# Nanobody substitutions at the SurA PpiC domain

The surface covered by this nanobody spans strands, loops and short helical stretches on the PpiC domain of the chaperone SurA from Shewanella sp. It mixes hydrophobic side chains with histidines, acidic residues and exposed backbone.

Target sequence: IEEVRARHILLKPSPILSEDRAKAMLEQFLKQIRSGEAKFEDLARQYSEDPGSATKGGELGWAEPSIYVPEFAQTLNSLSPDQISEPFRTTHGWHITQLEE

Starting nanobody: QVQLVESGGGLVQPGGSLRLSCVASGFSFIFFSGLAMGWFRQAPGKEREGLSRILIGGDATTSYSDSVKGRFTISRDNAKNTVYLQMNSLKPEDTAVYYCARKVSSSDSWRSWRYWGQGTQVTVSS

This is the structural model for those sequences.
């Protein structure tokens, strides 16, 4: 059983932010990060709606993937170190996550 | 980085009550399904003792040590990223430093309790 260190960005659909728009914004964040135009941690601070991690660049700390909610765990288990996921949905909204170690 | 900060300790007379709070940052309770947080205490000259545990994701399943069962209640407020310990019917033997802790896995190993607060002193005396 391996603990991993991860970070994420969360966008919560609402009356002013549709499901499709939240996903599209995360896709744009991915493009910006992959091109070097933006850093994951900066986008998390600016846009993430997870108050527990946003001010710390999206950091979630060390945890075994299996103790996250299932969709999050499945996504983390599919990543290589430093890889950032495609947008994925949990009951809390749309995410991208990066496996840091 | 993960941080846990306890508050609410102090001096209280036997039979009194205190409510401890543990505010967490560097993670959000709602993204976990198998994560436990808990309260521990350590009195001078004694080993650290586990008191109570709560799952912070899904249903709020709780457990208690025999030494505090019926007197102490663990709870959480997911919106505030906070775990509480309501301590009633306090006795002099409850005097200790109280610690909040978080597991990093579902393992029963003591090493899985990886994140610890700095502690808050509770003193029960006349």
């Amino acid at each position: 059983i391996e603990e991993v260190r991860a970070r994420h960005i969360l966008l919560k659909p609402s009356p002013i932010l549709s499901e499709d728009r939240a996903k599209a914004m995360l896709e744009q964040f991915l493009k910006q990060i992959r091109s070097g135009e933006a850093k994951f941690e900066d986008l998390a601070r600016q846009y993430s709606e997870d108050p527990g991690s946003a001010t710390k660049g999206g950091e979630l700390g060390w945890a075994e993937p299996s103790i996250y909610v299932p969709e999050f765990a499945q996504t983390l288990n599919s990543l290589s170190p430093d890889q950032i996921s495609e947008p994925f949905r949990t009951t809390h909204g749309w995410h991208i996550t990066q496996l840091e170690e | 980085q993960v941080q846990l900060v306890e508050s609410g300790g102090g001096l209280v007379q036997p039979g009194g009550s205190l409510r401890l709070s543990c505010v967490a940052s560097g993670f959000s309770f709602i993204f976990f399904s198998g994560l436990a947080m808990g309260w521990f205490r350590q009195a001078p000259g004694k080993e650290r003792e586990g008191l109570s545990r709560i799952l912070i994701g899904g249903d709020a399943t709780t457990s208690y040590s025999d030494s505090v069962k019926g007197r102490f209640t663990i709870s959480r407020d997911n919106a505030k990223n906070t775990v509480y310990l309501q301590m009633n019917s306090l006795k002099p033997e409850d005097t200790a430093v109280y610690y909040c802790a978080r597991k990093v896995s579902s393992s029963d190993s003591w090493r899985s309790w990886r994140y610890w607060g700095q502690g808050t002193q509770v003193t029960v005396s006349s």

Numbering is sequential along each chain. At the start, the binder's CDR1 loop ran from target D50 and G52 past H92 to I67, Y68 and V69, while CDR3 covered target E3, W62 and E64.

The structures and binding effects described here, however plausible, were computed and not measured. Each round ranked a variant against the baseline, the best design up to that point. All substitutions were in the binder.

## Round 1: G34S and I56V

For G34S with I56V, the predicted outcome was a gain of affinity. Residue 34 kept its backbone hydrogen bond to target I67, residue 56 made no lasting contact in either form, and binder S106 gained a hydrogen bond to target E64. Serine, being less flexible than glycine, may have steadied CDR1, though this round could not separate the substitutions. Both were carried forward.

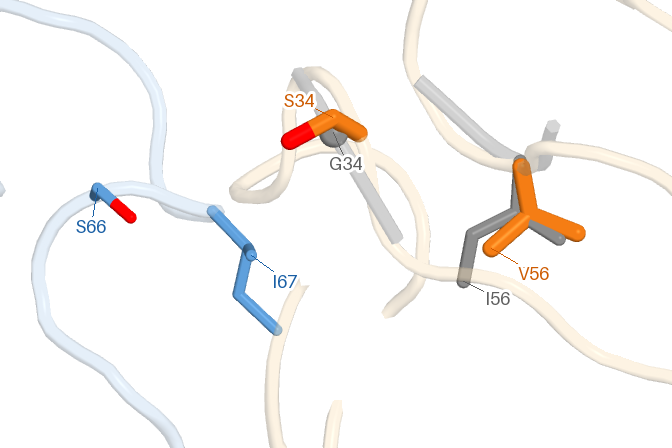
G34S and I56V, with old side chains gray, new ones orange, and target S66 and I67 blue. Each close-up shows one of several predicted models, with close polar atoms joined by dashes; the text goes by what most predictions agree on, which may be fewer bonds.

## Round 2: K103T

The K103T variant was predicted to associate about as readily as the baseline. Neither side chain at this CDR3 position steadily touched the target, which may explain the tolerance. Binder S34 gained packing against target I67 without evident benefit, and lysine stayed.

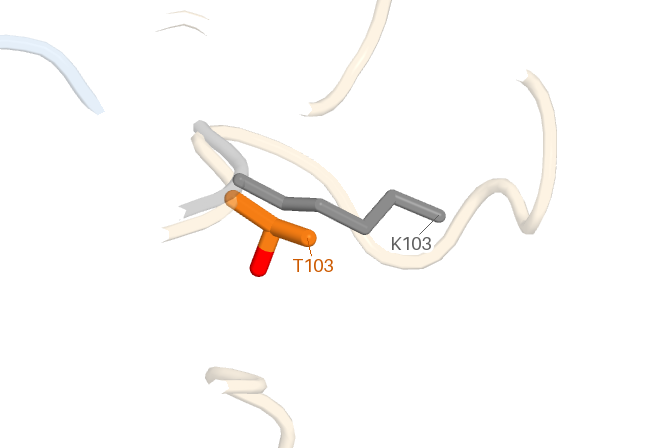
K103T, with no target residue near enough to draw.

## Round 3: S33P

The binder bearing S33P fell far short of the baseline in the predictions. Serine had hydrogen-bonded to the backbone of target I67 and Y68, whereas the variant could not be placed reliably. Proline lacks both a hydroxyl and a backbone NH, so it probably could not sustain that arrangement.

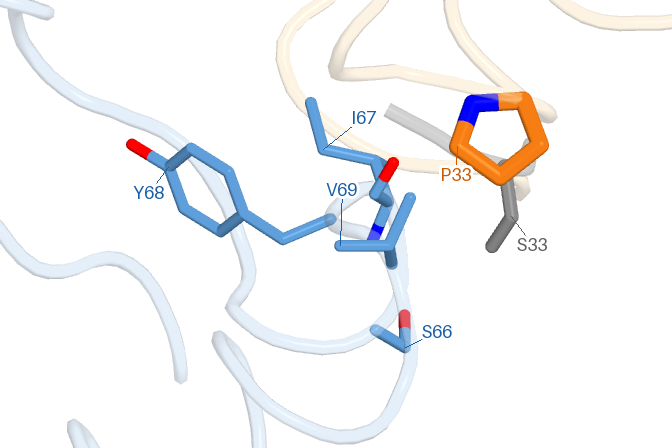
S33P beside target S66, I67, Y68 and V69.

## Round 4: F32L

Against the target, F32L was predicted to perform far worse than the baseline. Phenylalanine had rested against target I67 and Y68, and no dependable model emerged with leucine. A smaller, branched side chain may be a poor replacement for a flat ring here.

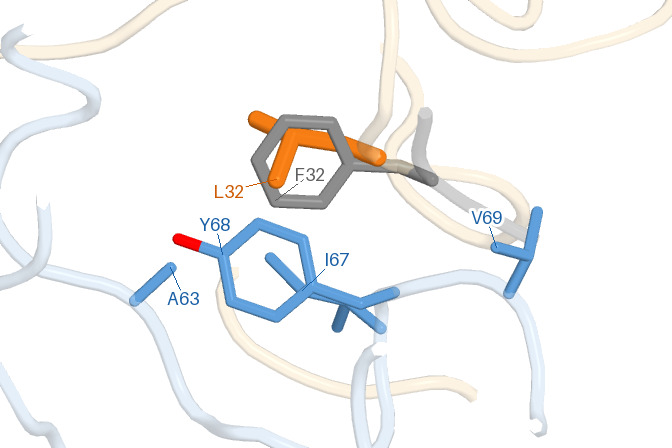
F32L near target A63, I67, Y68 and V69.

## Round 5: F31G and V104N

With F31G and V104N, the modelled complex weakened greatly. Binder F31 had packed against target H8, L10, D50, H92 and H95, and binder V104 against target E3 and W62. The variant's placement was uncertain. Both substitutions removed hydrophobic surface, so either could have been responsible.

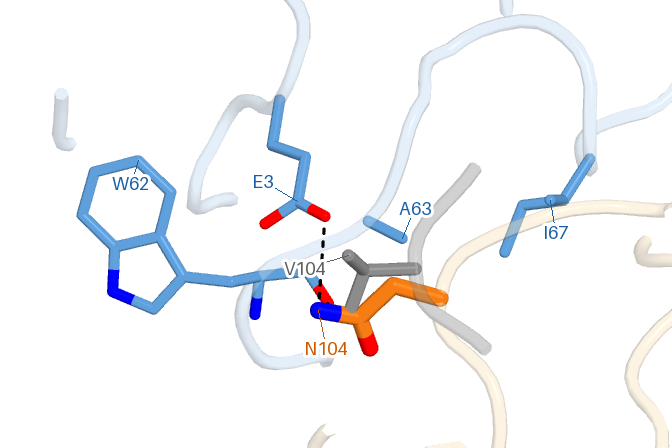
V104N among target E3, W62, A63 and I67.

## Round 6: S34I

S34I brought a predicted loss of affinity. Isoleucine kept the backbone bond to target I67 and added packing there, but binder L35 lost its own contact with that residue, and binder F27 lost target L60. The bulkier side chain may have displaced its neighbours.

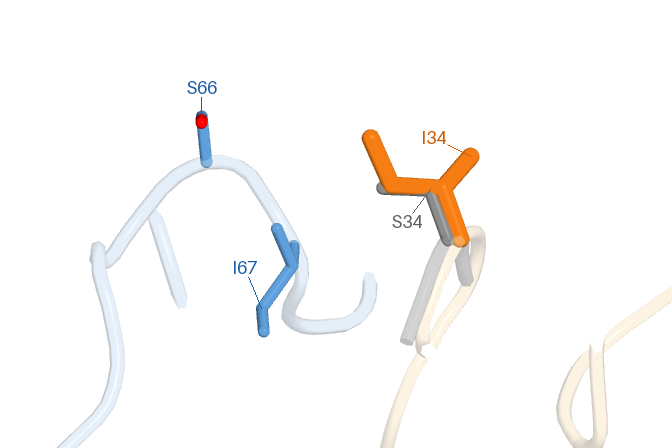
S34I next to target S66 and I67.

## Round 7: F32Y and S33E

The variant with F32Y and S33E was expected to associate far less readily than the baseline. The original residues had both engaged target I67 and Y68, and their replacements gave no trustworthy structure. Added bulk and charge may fit poorly so close to the target backbone.

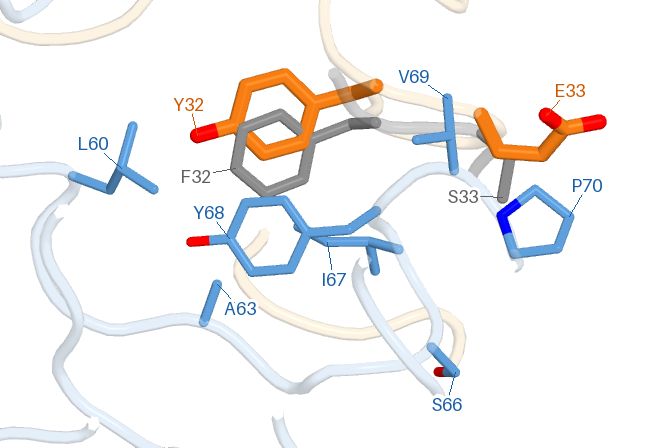
F32Y and S33E along target S66 to P70, with L60 and A63.

## Round 8: I30E

The binder bearing I30E underperformed the baseline in the calculations. Glutamate preserved the backbone hydrogen bond and packing with target H92, but binder F27 came away from target L60. Introducing a charge may have disturbed the loop's seating.

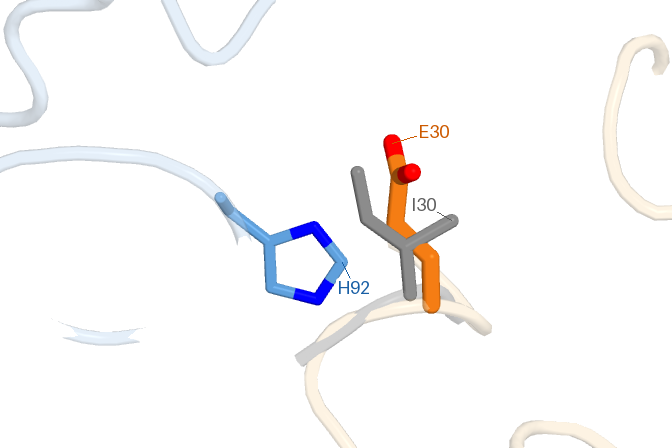
I30E against target H92.

## Round 9: F32Y

F32Y alone was predicted to perform far worse than the baseline. Tyrosine still lay against target I67 and Y68, but binder F27 and S28 lost their hydrogen bonds to target G52, and F27 left target L60. Accommodating one extra hydroxyl apparently shifted the start of CDR1. This substitution could have sufficed for the loss in round 7.

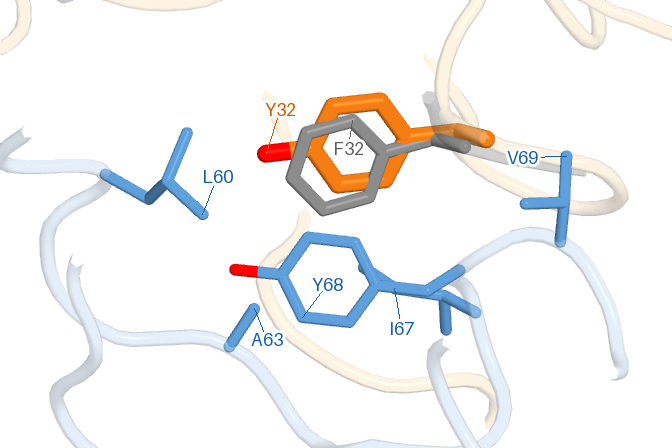
F32Y with target L60, A63, I67, Y68 and V69.

## Round 10: L35I

Owing to L35I, the predicted complex weakened sharply. Leucine had leaned on target I67, while the isoleucine variant had no well-defined placement. The two are isomers, so branching nearer the backbone is a plausible cause.

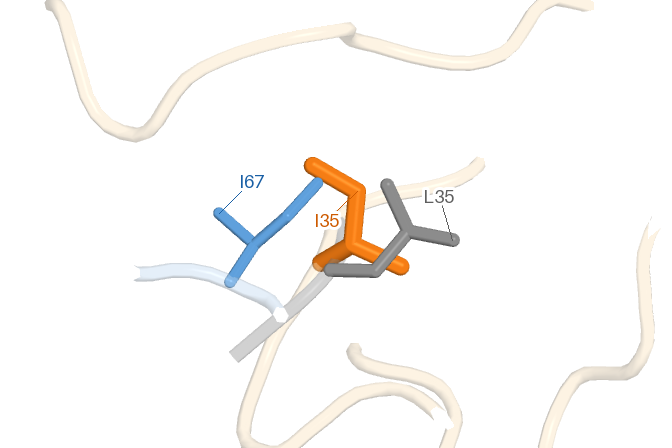
L35I beside target I67.

## Round 11: F31V

For F31V, the prediction was a gain of affinity. Valine kept the backbone bond to target V69 but exchanged the ring's partners, target H8, L10, D50, H92 and H95, for L60, Y68 and F72. This more hydrophobic patch plausibly suited a compact nonpolar side chain.

Binder Q3 and R102 gained hydrogen bonds to target K56 and the L60 backbone, respectively, and binder F32 reached target A63, although binder S28 lost its bond to target G52. F31V joined the baseline.

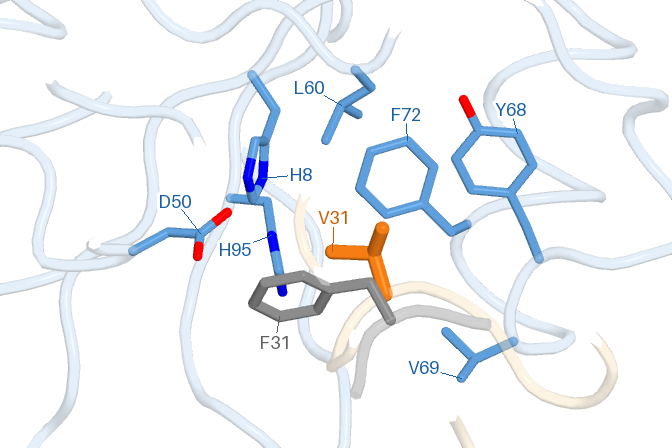
F31V amid target H8, D50, L60, Y68, F72 and H95.

## Round 12: I30P and S34K

With I30P and S34K, the binder was predicted to associate far less readily than the new baseline. Residue 30 left target H92 for L60, and lysine added packing on target I67. The binder shifted, trading hydrogen bonds to target G52 and K56 for others to E59, L60 and W62. Proline may have redirected the loop, but neither substitution was isolated.

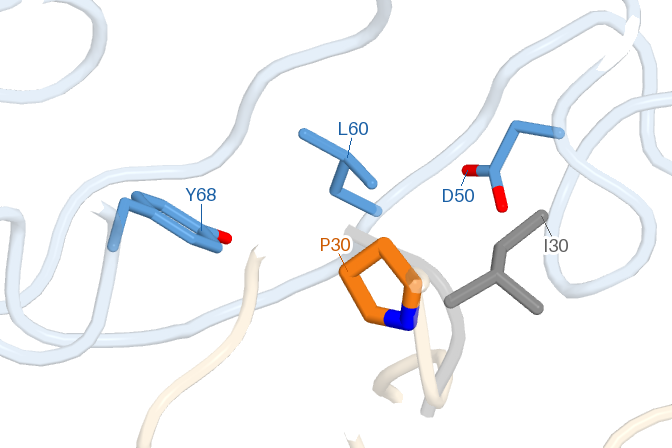
I30P near target D50, L60 and Y68, with the old binder laid onto the new pose.

## Round 13: S33I and V104F

The binder bearing S33I and V104F greatly underperformed the baseline in the predictions. No reliable structure showed its contacts. Isoleucine removed the hydroxyl that had probably bonded to the target Y68 backbone, and phenylalanine may have crowded target E3 and W62, where valine had fitted.

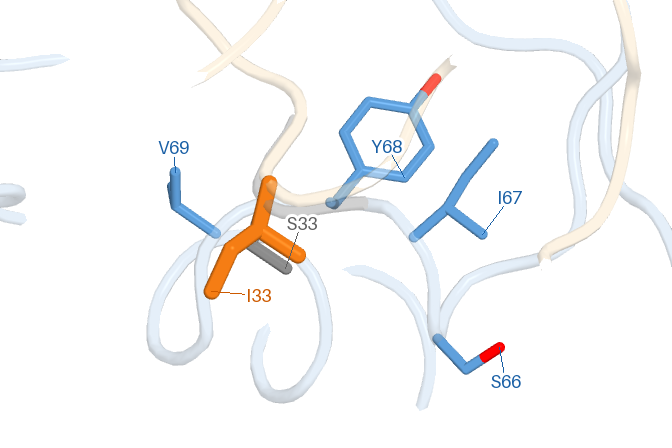
S33I facing target S66, I67, Y68 and V69.

## Round 14: V31I and S106I

The variant with V31I and S106I was computed to perform worse than the baseline. Residue 31 kept its partners and added target H8, while residue 106 lost its side-chain hydrogen bond to target E64 and retained the backbone one. The missing hydroxyl is a likely cost, though crowding at position 31 could also have contributed.

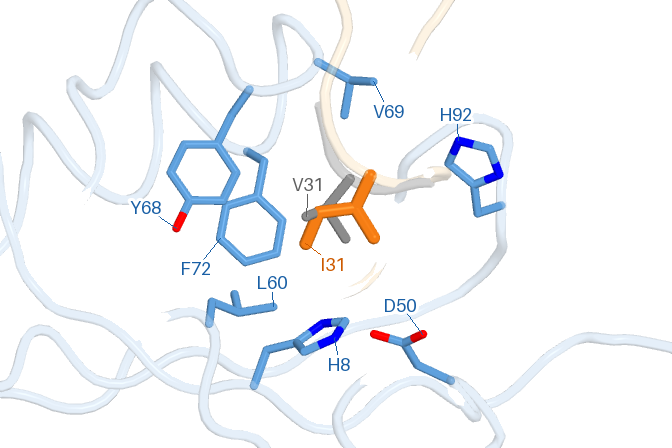
V31I among target H8, L60, Y68, V69 and F72.

## Round 15: R111E

Owing to R111E, the modelled complex strengthened. Neither residue held a steady contact with the target, so contacts did not explain the gain. Reversing a charge in CDR3 might suit a surface bearing target E3 and E64, or might alter the loop's shape. R111E was carried forward.

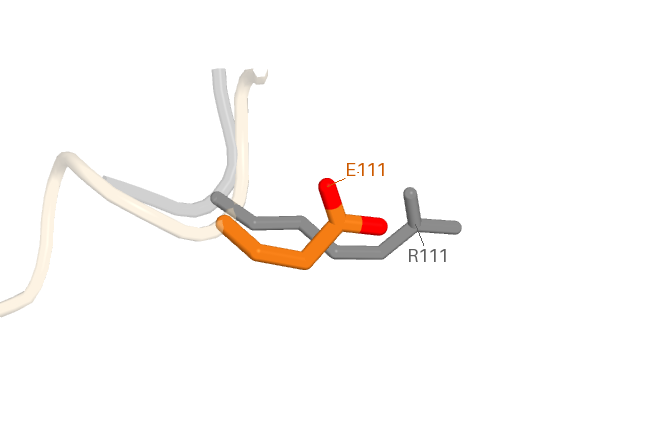
R111E, with no target residue within drawing range.

## Round 16: S34G

Reverting to glycine with S34G gave a predicted loss of affinity. The backbone bond to target I67 persisted, so the cause may have been added flexibility. This single substitution supported a contribution from serine in round 1.

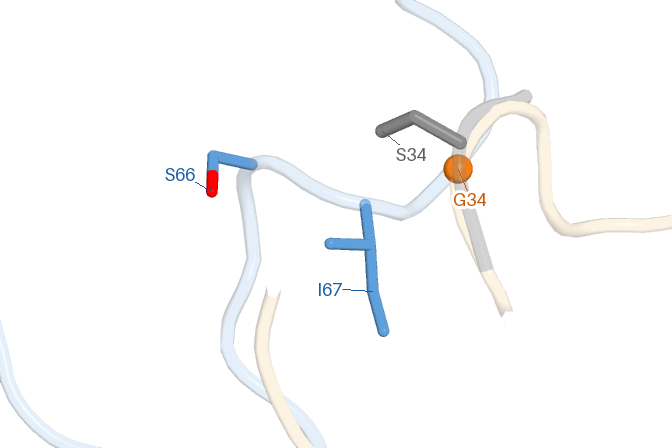
S34G alongside target S66 and I67.

## Round 17: S34G and R102K

The variant combining S34G and R102K was expected to associate far less readily than the baseline. Residue 34 kept its backbone bond. Arginine had hydrogen-bonded to the backbone of target L60 and W62, whereas lysine only grazed W62, and binder S106 lost both bonds to target E64. The drop exceeded that of S34G alone, suggesting that arginine's branched set of donors mattered beyond its charge.

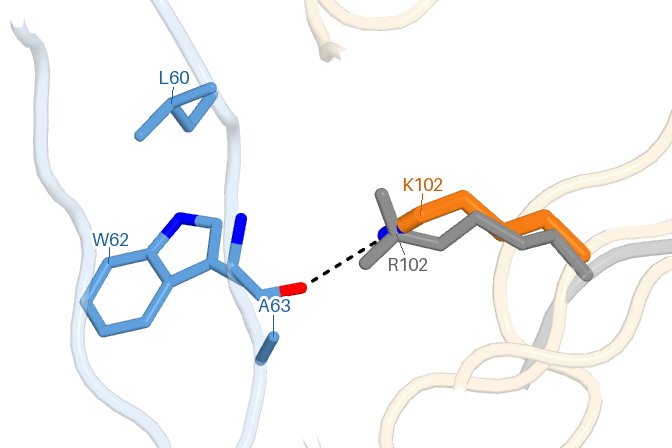
R102K by target L60, W62 and A63.

## Round 18: I30E and S34G

The binder bearing I30E and S34G fell far below the baseline in the predictions. Both positions kept their contacts, and glutamate added a salt bridge to target K12, but binder S106 lost its side-chain bond to target E64. Each substitution had been unfavorable alone, and the new ion pair evidently did not compensate.

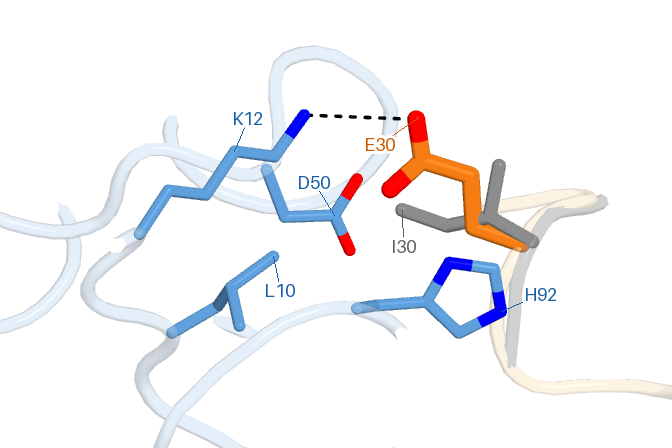
I30E with target L10, K12, D50 and H92.

## What this target wants from a binder

The best design overall carried F31V, G34S, I56V and R111E. Its predicted binding ranked far above the start, with moderate confidence in the modelled interface.

Final nanobody: QVQLVESGGGLVQPGGSLRLSCVASGFSFIVFSSLAMGWFRQAPGKEREGLSRILVGGDATTSYSDSVKGRFTISRDNAKNTVYLQMNSLKPEDTAVYYCARKVSSSDSWESWRYWGQGTQVTVSS

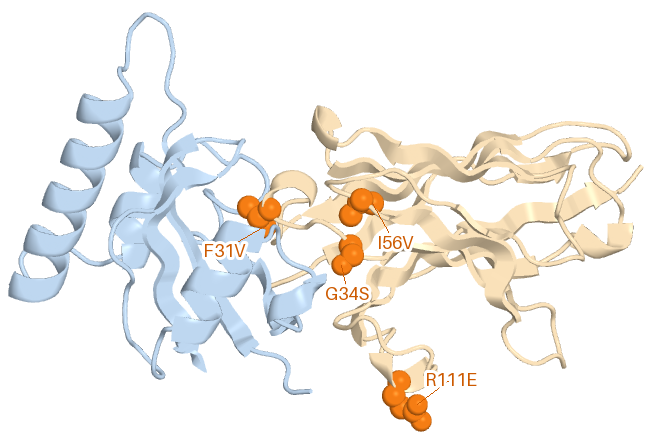
The final complex, with the target pale blue, the binder pale orange, and side chains that differ from the start as orange spheres.

The predictions favor a CDR1 that pairs its backbone with target G52, I67 and V69 and presents closely fitted side chains. The preferred binder residues were isoleucine at 30 against target H92, compact valine at 31 against target L60, Y68 and F72, and phenylalanine at 32 and leucine at 35 against target I67. Small, polar serines suited positions 33 and 34.

In CDR3, they favor arginine at 102 bonding to target backbone, and glutamate over arginine at 111. The best design also kept binder V104 against target W62, S106 bonded to target E64, and R114 paired with target E3, though none of these was varied alone.

The predictions argue against proline at 33, glycine or bulk at 34, and glutamate at 30. Even the conservative F32Y, F32L and L35I carried large predicted costs, so shape appeared to matter here as well as hydrophobicity.